# Interface mutations in a minibinder against a gammaproteobacterial sulfurtransferase

Target, a sulfurtransferase from Gammaproteobacteria: MTEPISEQMSEPKSESMLPALTEEGFLEDASDWNPGVAEALAKRESITLTPAHWELIELLRQYYDTYDSSPAMRALVKFCRLRLGDDKGRSIYLLKLFPGSPAKIASKIAGLPKPANCL

Starting minibinder: QSRADRLLDEYTDTGRIRYLRMVIREAEKEKMPEIRSVAKLHLKYALENDPEAAEEAEEEEENQ

The predicted pose of the binder on its target:
Amino acid sequence: MTEPISEQMSEPKSESMLPALTEEGFLEDASDWNPGVAEALAKRESITLTPAHWELIELLRQYYDTYDSSPAMRALVKFCRLRLGDDKGRSIYLLKLFPGSPAKIASKIAGLPKPANCL
Amino acid sequence: QSRADRLLDEYTDTGRIRYLRMVIREAEKEKMPEIRSVAKLHLKYALENDPEAAEEAEEEEENQ
């Protein structure tokens, strides 16, 4: 009767199942990132990832693949405007999805390094 | 779209920190703390990392 729930994976896969993080909550090893890790990181920030969030996360990872750096806020806004259009390329749109410090929080969830000199 | 939001767009388009200072003032007046916080984040980053923004800030001080 050792059926499935005996492992109780639902609870441990939250924060206690995350890979190693820095003191500020960024992944220490970017290669550990996957969508499940992203959801767990978002949960630490009290964010439930929606399709709009995933759109930004994927965009951020593309930015990093291109420029070898995480974008600061203005660069992120401009990149969003270029790729997603005027309605989504606004600071207030990003703030709604990632409250507080959007570039920092989105990079963290996307498994990318903290943006340089980021707030 | 609020006036503060339009001023943020002007900052995005131009990179001129004068628009960020206007956003902060507008957001304080209209009690919009999240927009104010975003504008302050933009401003701090620009002054620390953008030579044109630092030059603009010096010009503002000289012209007051």
């Amino acid at each position: 009767m050792t059926e499935p729930i005996s492992e109780q994976m639902s609870e441990p896969k939250s924060e206690s199942m995350l890979p190693a993080l820095t003191e500020e909550g960024f992944l220490e090893d970017a290669s550990d990132w996957n969508p499940g890790v992203a959801e767990a990181l978002a949960k630490r920030e009290s964010i439930t990832l929606t399709p709009a969030h995933w759109e930004l996360i994927e965009l951020l990872r593309q930015y990093y693949d291109t420029y070898d750096s995480s974008p600061a806020m203005r660069a992120l806004v401009k990149f969003c405007r270029l790729r997603l259009g005027d309605d989504k390329g606004r600071s207030i749109y990003l703030l709604k999805l990632f409250p507080g410090s959007p570039a920092k929080i989105a990079s963290k969830i996307a498994g990318l390094p903290k943006p340089a000199n980021c707030l | 779209q609020s006036r503060a939001d339009r001023l943020l767009d002007e900052y995005t388009d131009t990179g001129r920190i004068r628009y960020l200072r206007m956003v902060i003032r507008e957001a304080e007046k209209e009690k919009m703390p999240e927009i104010r916080s975003v504008a302050k984040l933009h401003l701090k980053y620009a002054l620390e990392n953008d030579p044109e923004a630092a030059e603009e800030a010096e010009e503002e001080e000289e012209n007051q």

All structures and changes in binding described here are computed predictions, not experimental measurements.

## 1. T12Q/V38Q

T12Q/V38Q is predicted to be strongly deleterious relative to the starting design, which remains the template. In that design, binder Thr12 on helix 1 makes a backbone hydrogen bond to target Arg74 and lies against Lys78, while binder Val38 on helix 3 meets target Ser91 and Leu95. The candidate cannot be placed reliably on the target. Longer, polar glutamines may fit these close contacts poorly, but their effects cannot be separated.

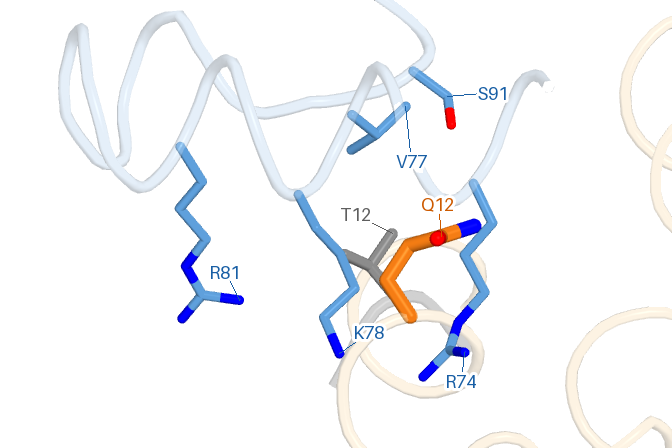
T12Q overlaid on the template pose, with the old side chain in gray, the new one in orange and target Arg74, Val77, Lys78, Arg81 and Ser91 in blue. In every panel, a dashed line is a polar contact in that particular model; the description keeps to bonds found in a majority of the models.

## 2. D5M/D13E

D5M/D13E is predicted to be neutral and is not retained. In the template, binder Asp5 and Asp13 form salt bridges with target Arg90 and Arg81, respectively. The candidate adopts a different pose, in which the uncharged Met5 only grazes Arg90 and Glu13 pairs with target Arg74. The new ion pair may offset the lost ones.

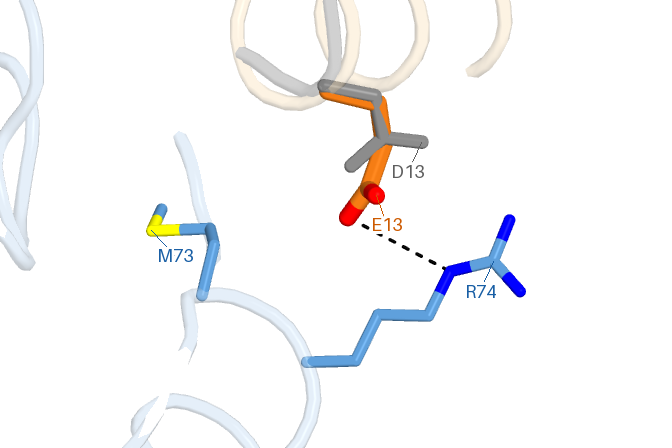
D13E beside target Met73 and Arg74, with the template superimposed on the new pose.

## 3. L41I

The L41I candidate scores level with the template, which is kept. Binder Leu41 rests on target Gly100 and Ser101, whereas Ile41 meets only Ser101. Elsewhere, binder Tyr11 gains a backbone hydrogen bond to target Arg74. The target loop apparently does not require the exact shape of leucine.

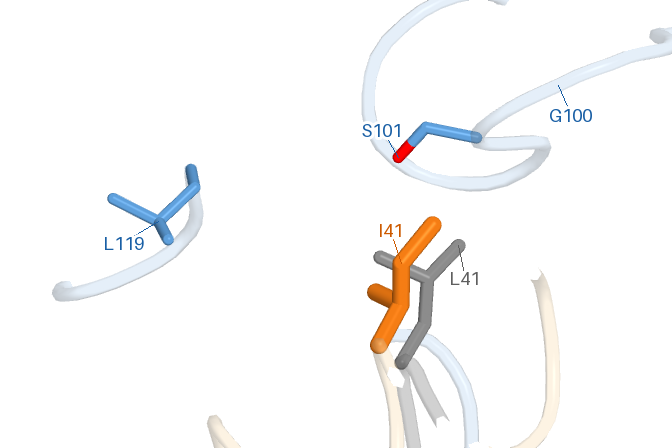
L41I with target Gly100, Ser101 and Leu119.

## 4. I35V/K44R

I35V/K44R scores far above the template and replaces it. Binder Ile35 only brushes target Ile92, but the smaller Val35 packs against it. Binder Lys44 has no stable partner, while Arg44 reaches target Leu119. On helix 1, binder Gln1 gains packing and a hydrogen bond with target Arg90, and binder Leu8 gains contact with Ile92. Both helices may therefore be better seated, although neither mutation can be credited alone.

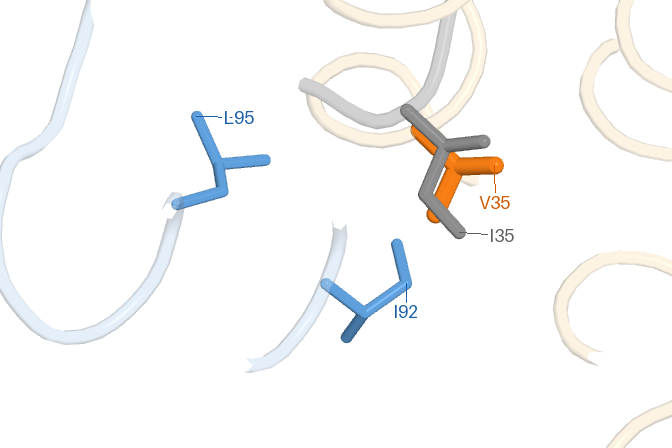
I35V near target Ile92 and Leu95.

## 5. T12E

T12E is predicted to be very harmful and is discarded. In the new template, binder Thr12 keeps its backbone hydrogen bond to target Arg74 and nestles among Val77, Lys78 and Arg81. With Glu12, no dependable binding pose emerges. A negative charge is evidently not enough in these basic surroundings, perhaps because glutamate, like the glutamine of candidate 1, is too long for the site.

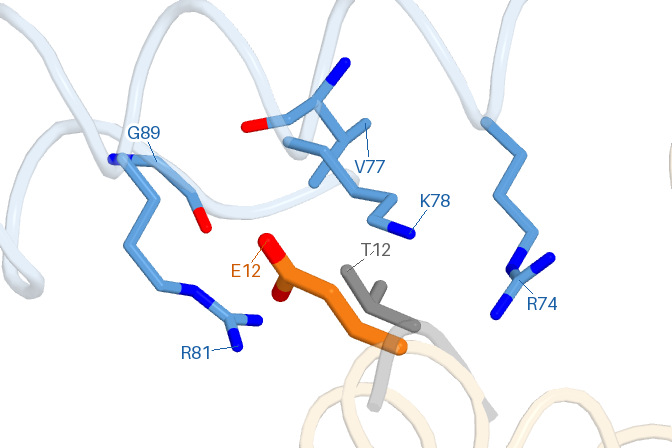
T12E overlaid on the template pose, among target Arg74, Val77, Lys78 and Arg81.

## 6. L8K/E34M

The L8K/E34M candidate scores far below the template. Binder Leu8 ordinarily packs against target Ser91 and Ile92, while binder Glu34 makes only marginal contact with target Leu95. The candidate's position on the target is uncertain. Placing a charged lysine in a nonpolar contact is a plausible cause, though a contribution from Met34 cannot be excluded.

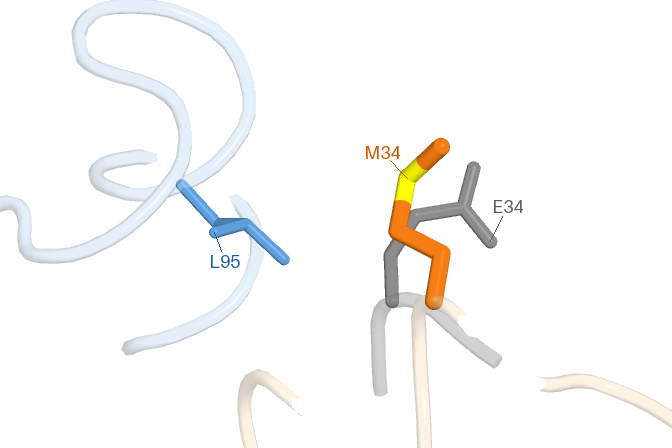
E34M overlaid on the template pose, next to target Leu95.

## 7. T12I/R44K

T12I/R44K is predicted to be harmless but brings no gain, so the template stands. Binder Ile12, β-branched like threonine, preserves the backbone hydrogen bond to target Arg74 and the packing on Val77 and Lys78, though not on Arg81. Binder Lys44 gives up target Leu119. Binder Gln1, Leu8 and Leu41 also lose contacts, while Val38 picks up target Ile92. Neither the threonine hydroxyl nor Arg44 seems essential, unless the two mutations compensate for each other.

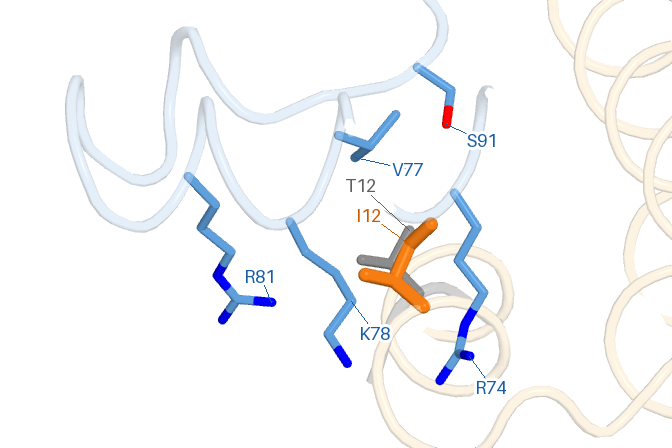
T12I among target Arg74, Val77, Lys78 and Arg81.

## 8. L41E/H42Q

L41E/H42Q scores about the same as the template and is not adopted. Binder Glu41 loses the contact that leucine makes with target Ser101. Binder His42 lies against target Met73 and Arg74 and hydrogen-bonds to Ser91, whereas Gln42, in a shifted pose, meets target Leu95 and Gly100 and bonds to the Gly100 backbone. Binder Asp9 now bonds to Ser91, but binder Tyr11 leaves Arg74 and Gln1 loses its bond to target Arg90. These exchanges appear to cancel out.

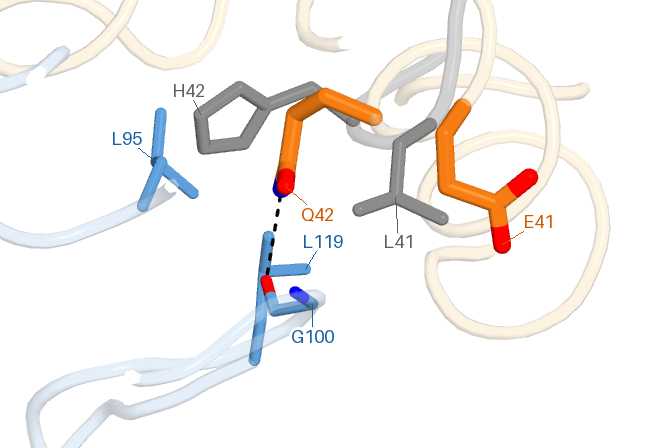
L41E/H42Q near target Leu95, Gly100 and Leu119, with the template superimposed on the new pose.

## 9. T12D

T12D is predicted to be strongly beneficial and joins I35V/K44R in the template. Like threonine, binder Asp12 makes the backbone hydrogen bond to target Arg74 and touches Val77. It trades packing on target Lys78 and Arg81 for contact with Ser91, including hydrogen bonds to both the backbone and the side chain of that serine. Binder Glu34 and Val38 gain packing on target Leu95 and Pro102, respectively, while binder Gln1 and Val35 release Arg90 and Ile92.

The contrast with glutamate, which has the same charge and one more methylene group, points to geometry. The shorter side chain probably holds its carboxylate at a suitable distance to accept hydrogen bonds from Ser91.

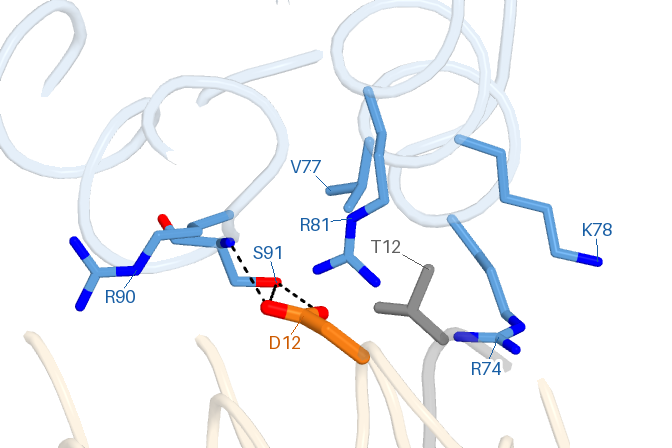
T12D with target Arg74, Val77, Lys78, Arg81, Arg90 and Ser91.

## 10. L8S/Y11F

L8S/Y11F is predicted to be highly deleterious. In the template, binder Leu8 covers target Ser91, and binder Tyr11 both packs against target Arg74 and bonds to it through the backbone. No well-defined complex is obtained for the candidate. Serine removes much of leucine's nonpolar surface, whereas phenylalanine keeps the ring and lacks only the hydroxyl. L8S is thus the likelier cause on chemical grounds, but it is not tested alone.

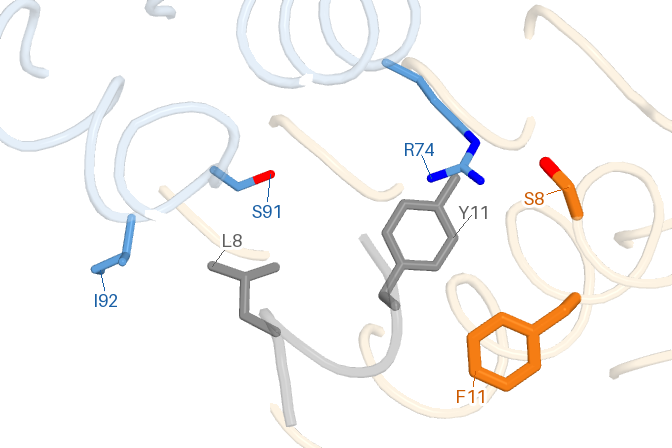
L8S/Y11F overlaid on the template pose, beside target Arg74, Ser91 and Ile92.

## 11. D12P/D13G

With D12P/D13G, the binder scores far below the template. The mutations remove the binder carboxylates that hydrogen-bond to target Ser91 and pair with target Arg81, and the candidate has no reliable pose. Proline and glycine are also poor helix formers, so this part of helix 1 may lose its shape along with its polar partners.

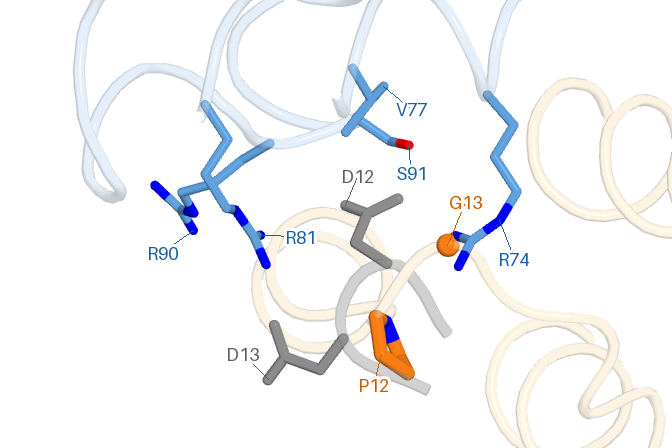
D12P/D13G overlaid on the template pose, near target Arg74, Val77, Arg81 and Ser91.

## 12. L41M

L41M is predicted to be neutral, leaving the template unchanged. Binder Met41 sits against target Ser101 as leucine does, although binder Val38 loses contact with target Leu95. Together with L41I, this suggests that similarly sized nonpolar side chains are interchangeable here.

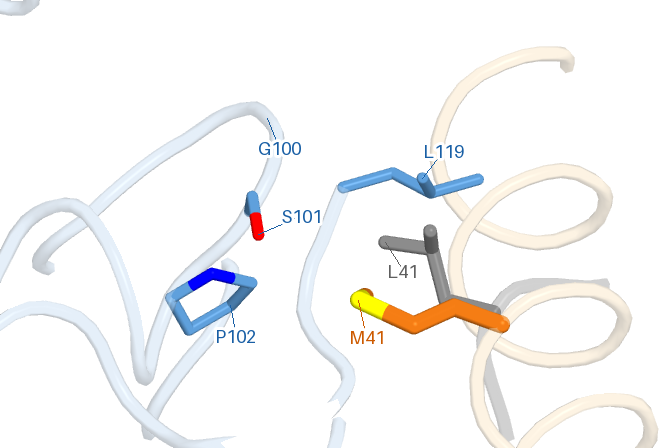
L41M beside target Gly100, Ser101, Pro102 and Leu119.

## 13. Y11Q/L41M

Y11Q/L41M is predicted to be severely harmful. The candidate's placement is too uncertain to assign contacts. Because L41M alone is neutral on the same template, the loss most likely comes from Y11Q. Glutamine could in principle keep the backbone hydrogen bond to target Arg74, which suggests that binder Tyr11 matters for the broad aromatic surface it offers that arginine.

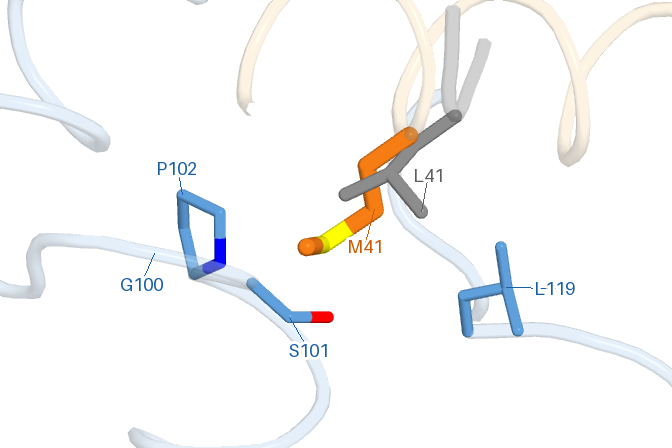
L41M overlaid on the template pose, with target Gly100, Ser101, Pro102 and Leu119.

## 14. L41Q/H42Q

L41Q/H42Q is predicted to be helpful, and both mutations enter the template. Binder Gln41 retains leucine's packing on target Ser101 and adds hydrogen bonds to that residue and to the Gly100 backbone. Binder Gln42 keeps histidine's contact with target Met73 and its hydrogen bond to Ser91, but no longer touches Arg74.

An amide at position 41 can satisfy polar loop groups that leucine, isoleucine and methionine cannot. It can also donate hydrogen bonds, unlike the glutamate paired with Gln42 in candidate 8. This may explain the gain, but that candidate has a different template, and neither glutamine is tested alone.

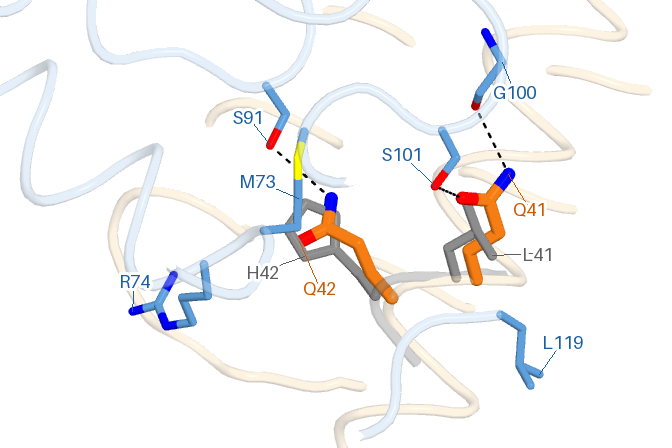
L41Q/H42Q with target Met73, Arg74, Ser91, Gly100 and Ser101.

## 15. Y45L

The Y45L candidate scores below the template and is set aside. Binder Tyr45 spans Ala72 and Asn117, which lie in separate target loops. Leu45 loses Ala72 and only skims target Asn117 and Cys118. The smaller aliphatic side chain probably lacks the reach to engage both loops.

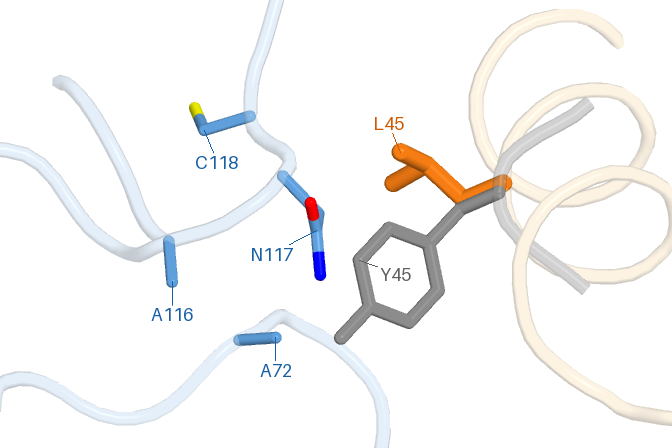
Y45L near target Ala72, Ala116, Asn117 and Cys118.

## 16. D5E/Y45L

D5E/Y45L is predicted to be deleterious. Binder residue 5 contacts target Ile92 as either aspartate or glutamate. Binder Leu45 rests on target Asn117 but again misses Ala72. The outcome resembles that of Y45L alone, so the longer acid appears to do little to offset the missing ring.

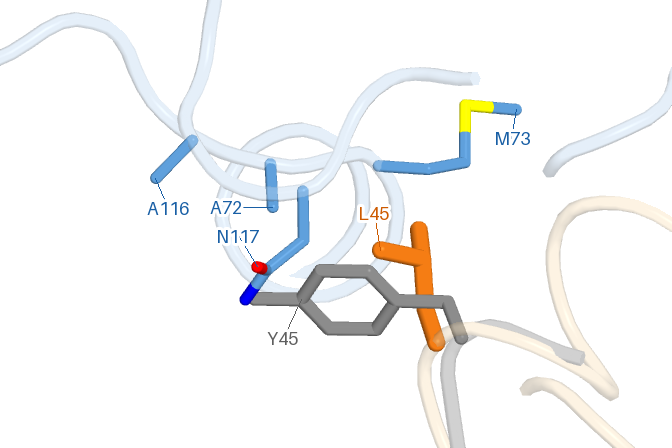
Y45L with target Ala72, Met73, Ala116 and Asn117.

## 17. D12V

D12V scores far below the template. The binder takes a different pose, in which Val12 touches target Met73 and makes none of aspartate's contacts with Arg74, Val77 or Ser91. Valine's side chain cannot form hydrogen bonds, which probably accounts for the loss. The earlier tolerance of isoleucine is compatible with this, since it replaces a threonine that also lacks the bonds to Ser91.

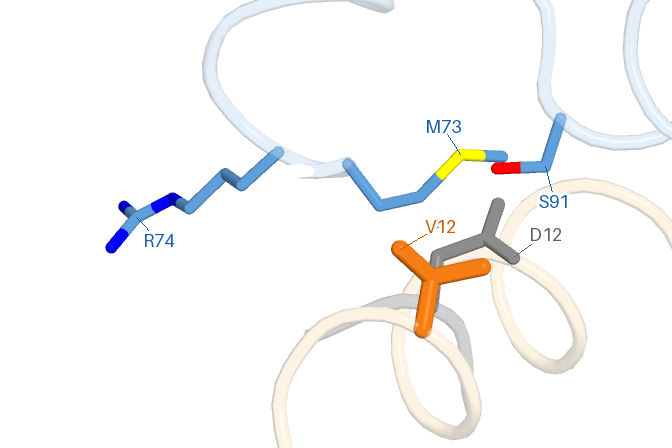
D12V near target Met73, Arg74 and Ser91, with the template superimposed on the new pose.

## 18. R16Y/Y45L

R16Y/Y45L is predicted to be harmful. Binder position 16 lies in a loop and has no persistent target contact with either side chain. Binder Leu45 keeps only target Asn117 of tyrosine's partners, and Y45L seems sufficient to explain the decline.

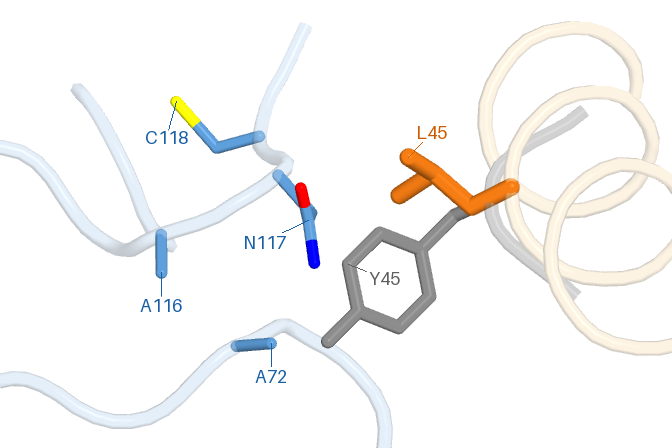
Y45L beside target Ala72, Ala116, Asn117 and Cys118.

## 19. Y45L/L47I

The Y45L/L47I candidate scores far below the template. Binder Leu45 meets target Asn117 and Leu119 but not Ala72. Binder Gln41 loses its hydrogen bonds to target Gly100 and Ser101, and binder Val38 leaves target Pro102, although Val35 gains target Leu95. Binder residue 47 has no stable target contact before or after, so its own contacts do not explain a drop larger than that of Y45L alone. The β-branched isoleucine may disturb helix 3 indirectly.

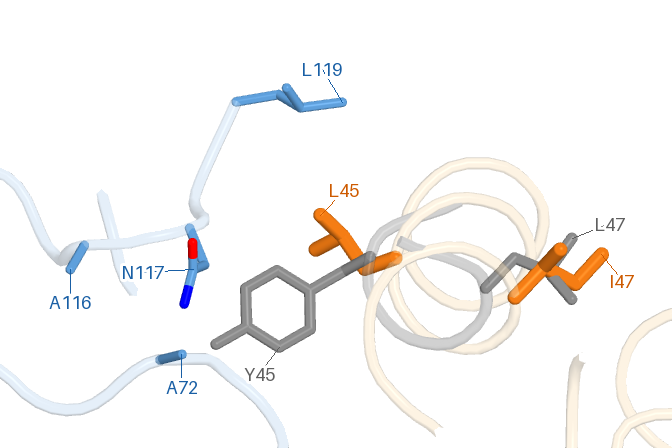
Y45L/L47I with target Ala72, Ala116, Asn117 and Leu119.

## Final design and target preferences

The best design is candidate 14, which carries T12D/I35V/L41Q/H42Q/K44R. It scores far above the starting design, and its interface is predicted with confidence.

Final sequence: QSRADRLLDEYDDTGRIRYLRMVIREAEKEKMPEVRSVAKQQLRYALENDPEAAEEAEEEEENQ

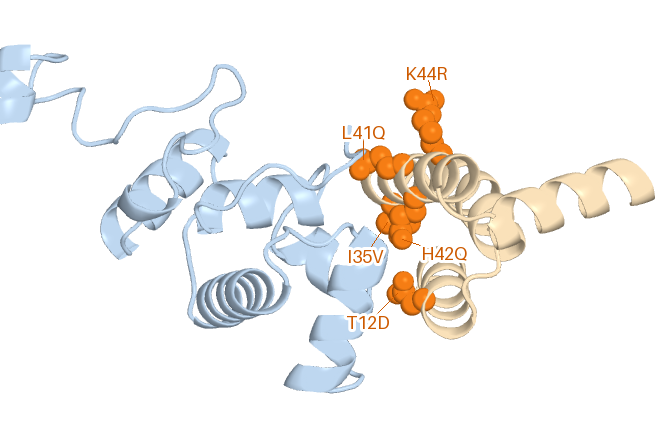
The final complex, with the target in pale blue, the binder in pale orange and side chains that differ from the start as orange spheres.

On binder helix 1, the predictions favor a short carboxylate at position 12 that hydrogen-bonds to target Ser91. They also support an aromatic residue at position 11 against target Arg74 and, less directly, a sizeable nonpolar residue at position 8. Binder Asp9 and Asp13 complement target Arg90 and Arg81, while position 5 appears more permissive.

On helix 3, the predictions favor tyrosine at position 45, bridging target Ala72 and Asn117. Glutamines at 41 and 42 are favored as a pair, the first bonding to the target's Gly100–Ser101 loop and the second to Ser91. Binder Val35 and Arg44 are likewise supported only together, and binder Val38 supplies nonpolar packing against target Leu95 and Pro102.

The clearest substitutions to avoid are glutamate or valine in place of the favored aspartate at 12, glutamine at 11 and leucine at 45. Paired mutations also caution against lysine or serine at 8, glutamines at 12 and 38, helix-breaking residues at 12 and 13, and isoleucine at 47. Overall, predicted binding appears to depend on side-chain length and hydrogen-bond geometry as well as on matching the target's positive charge.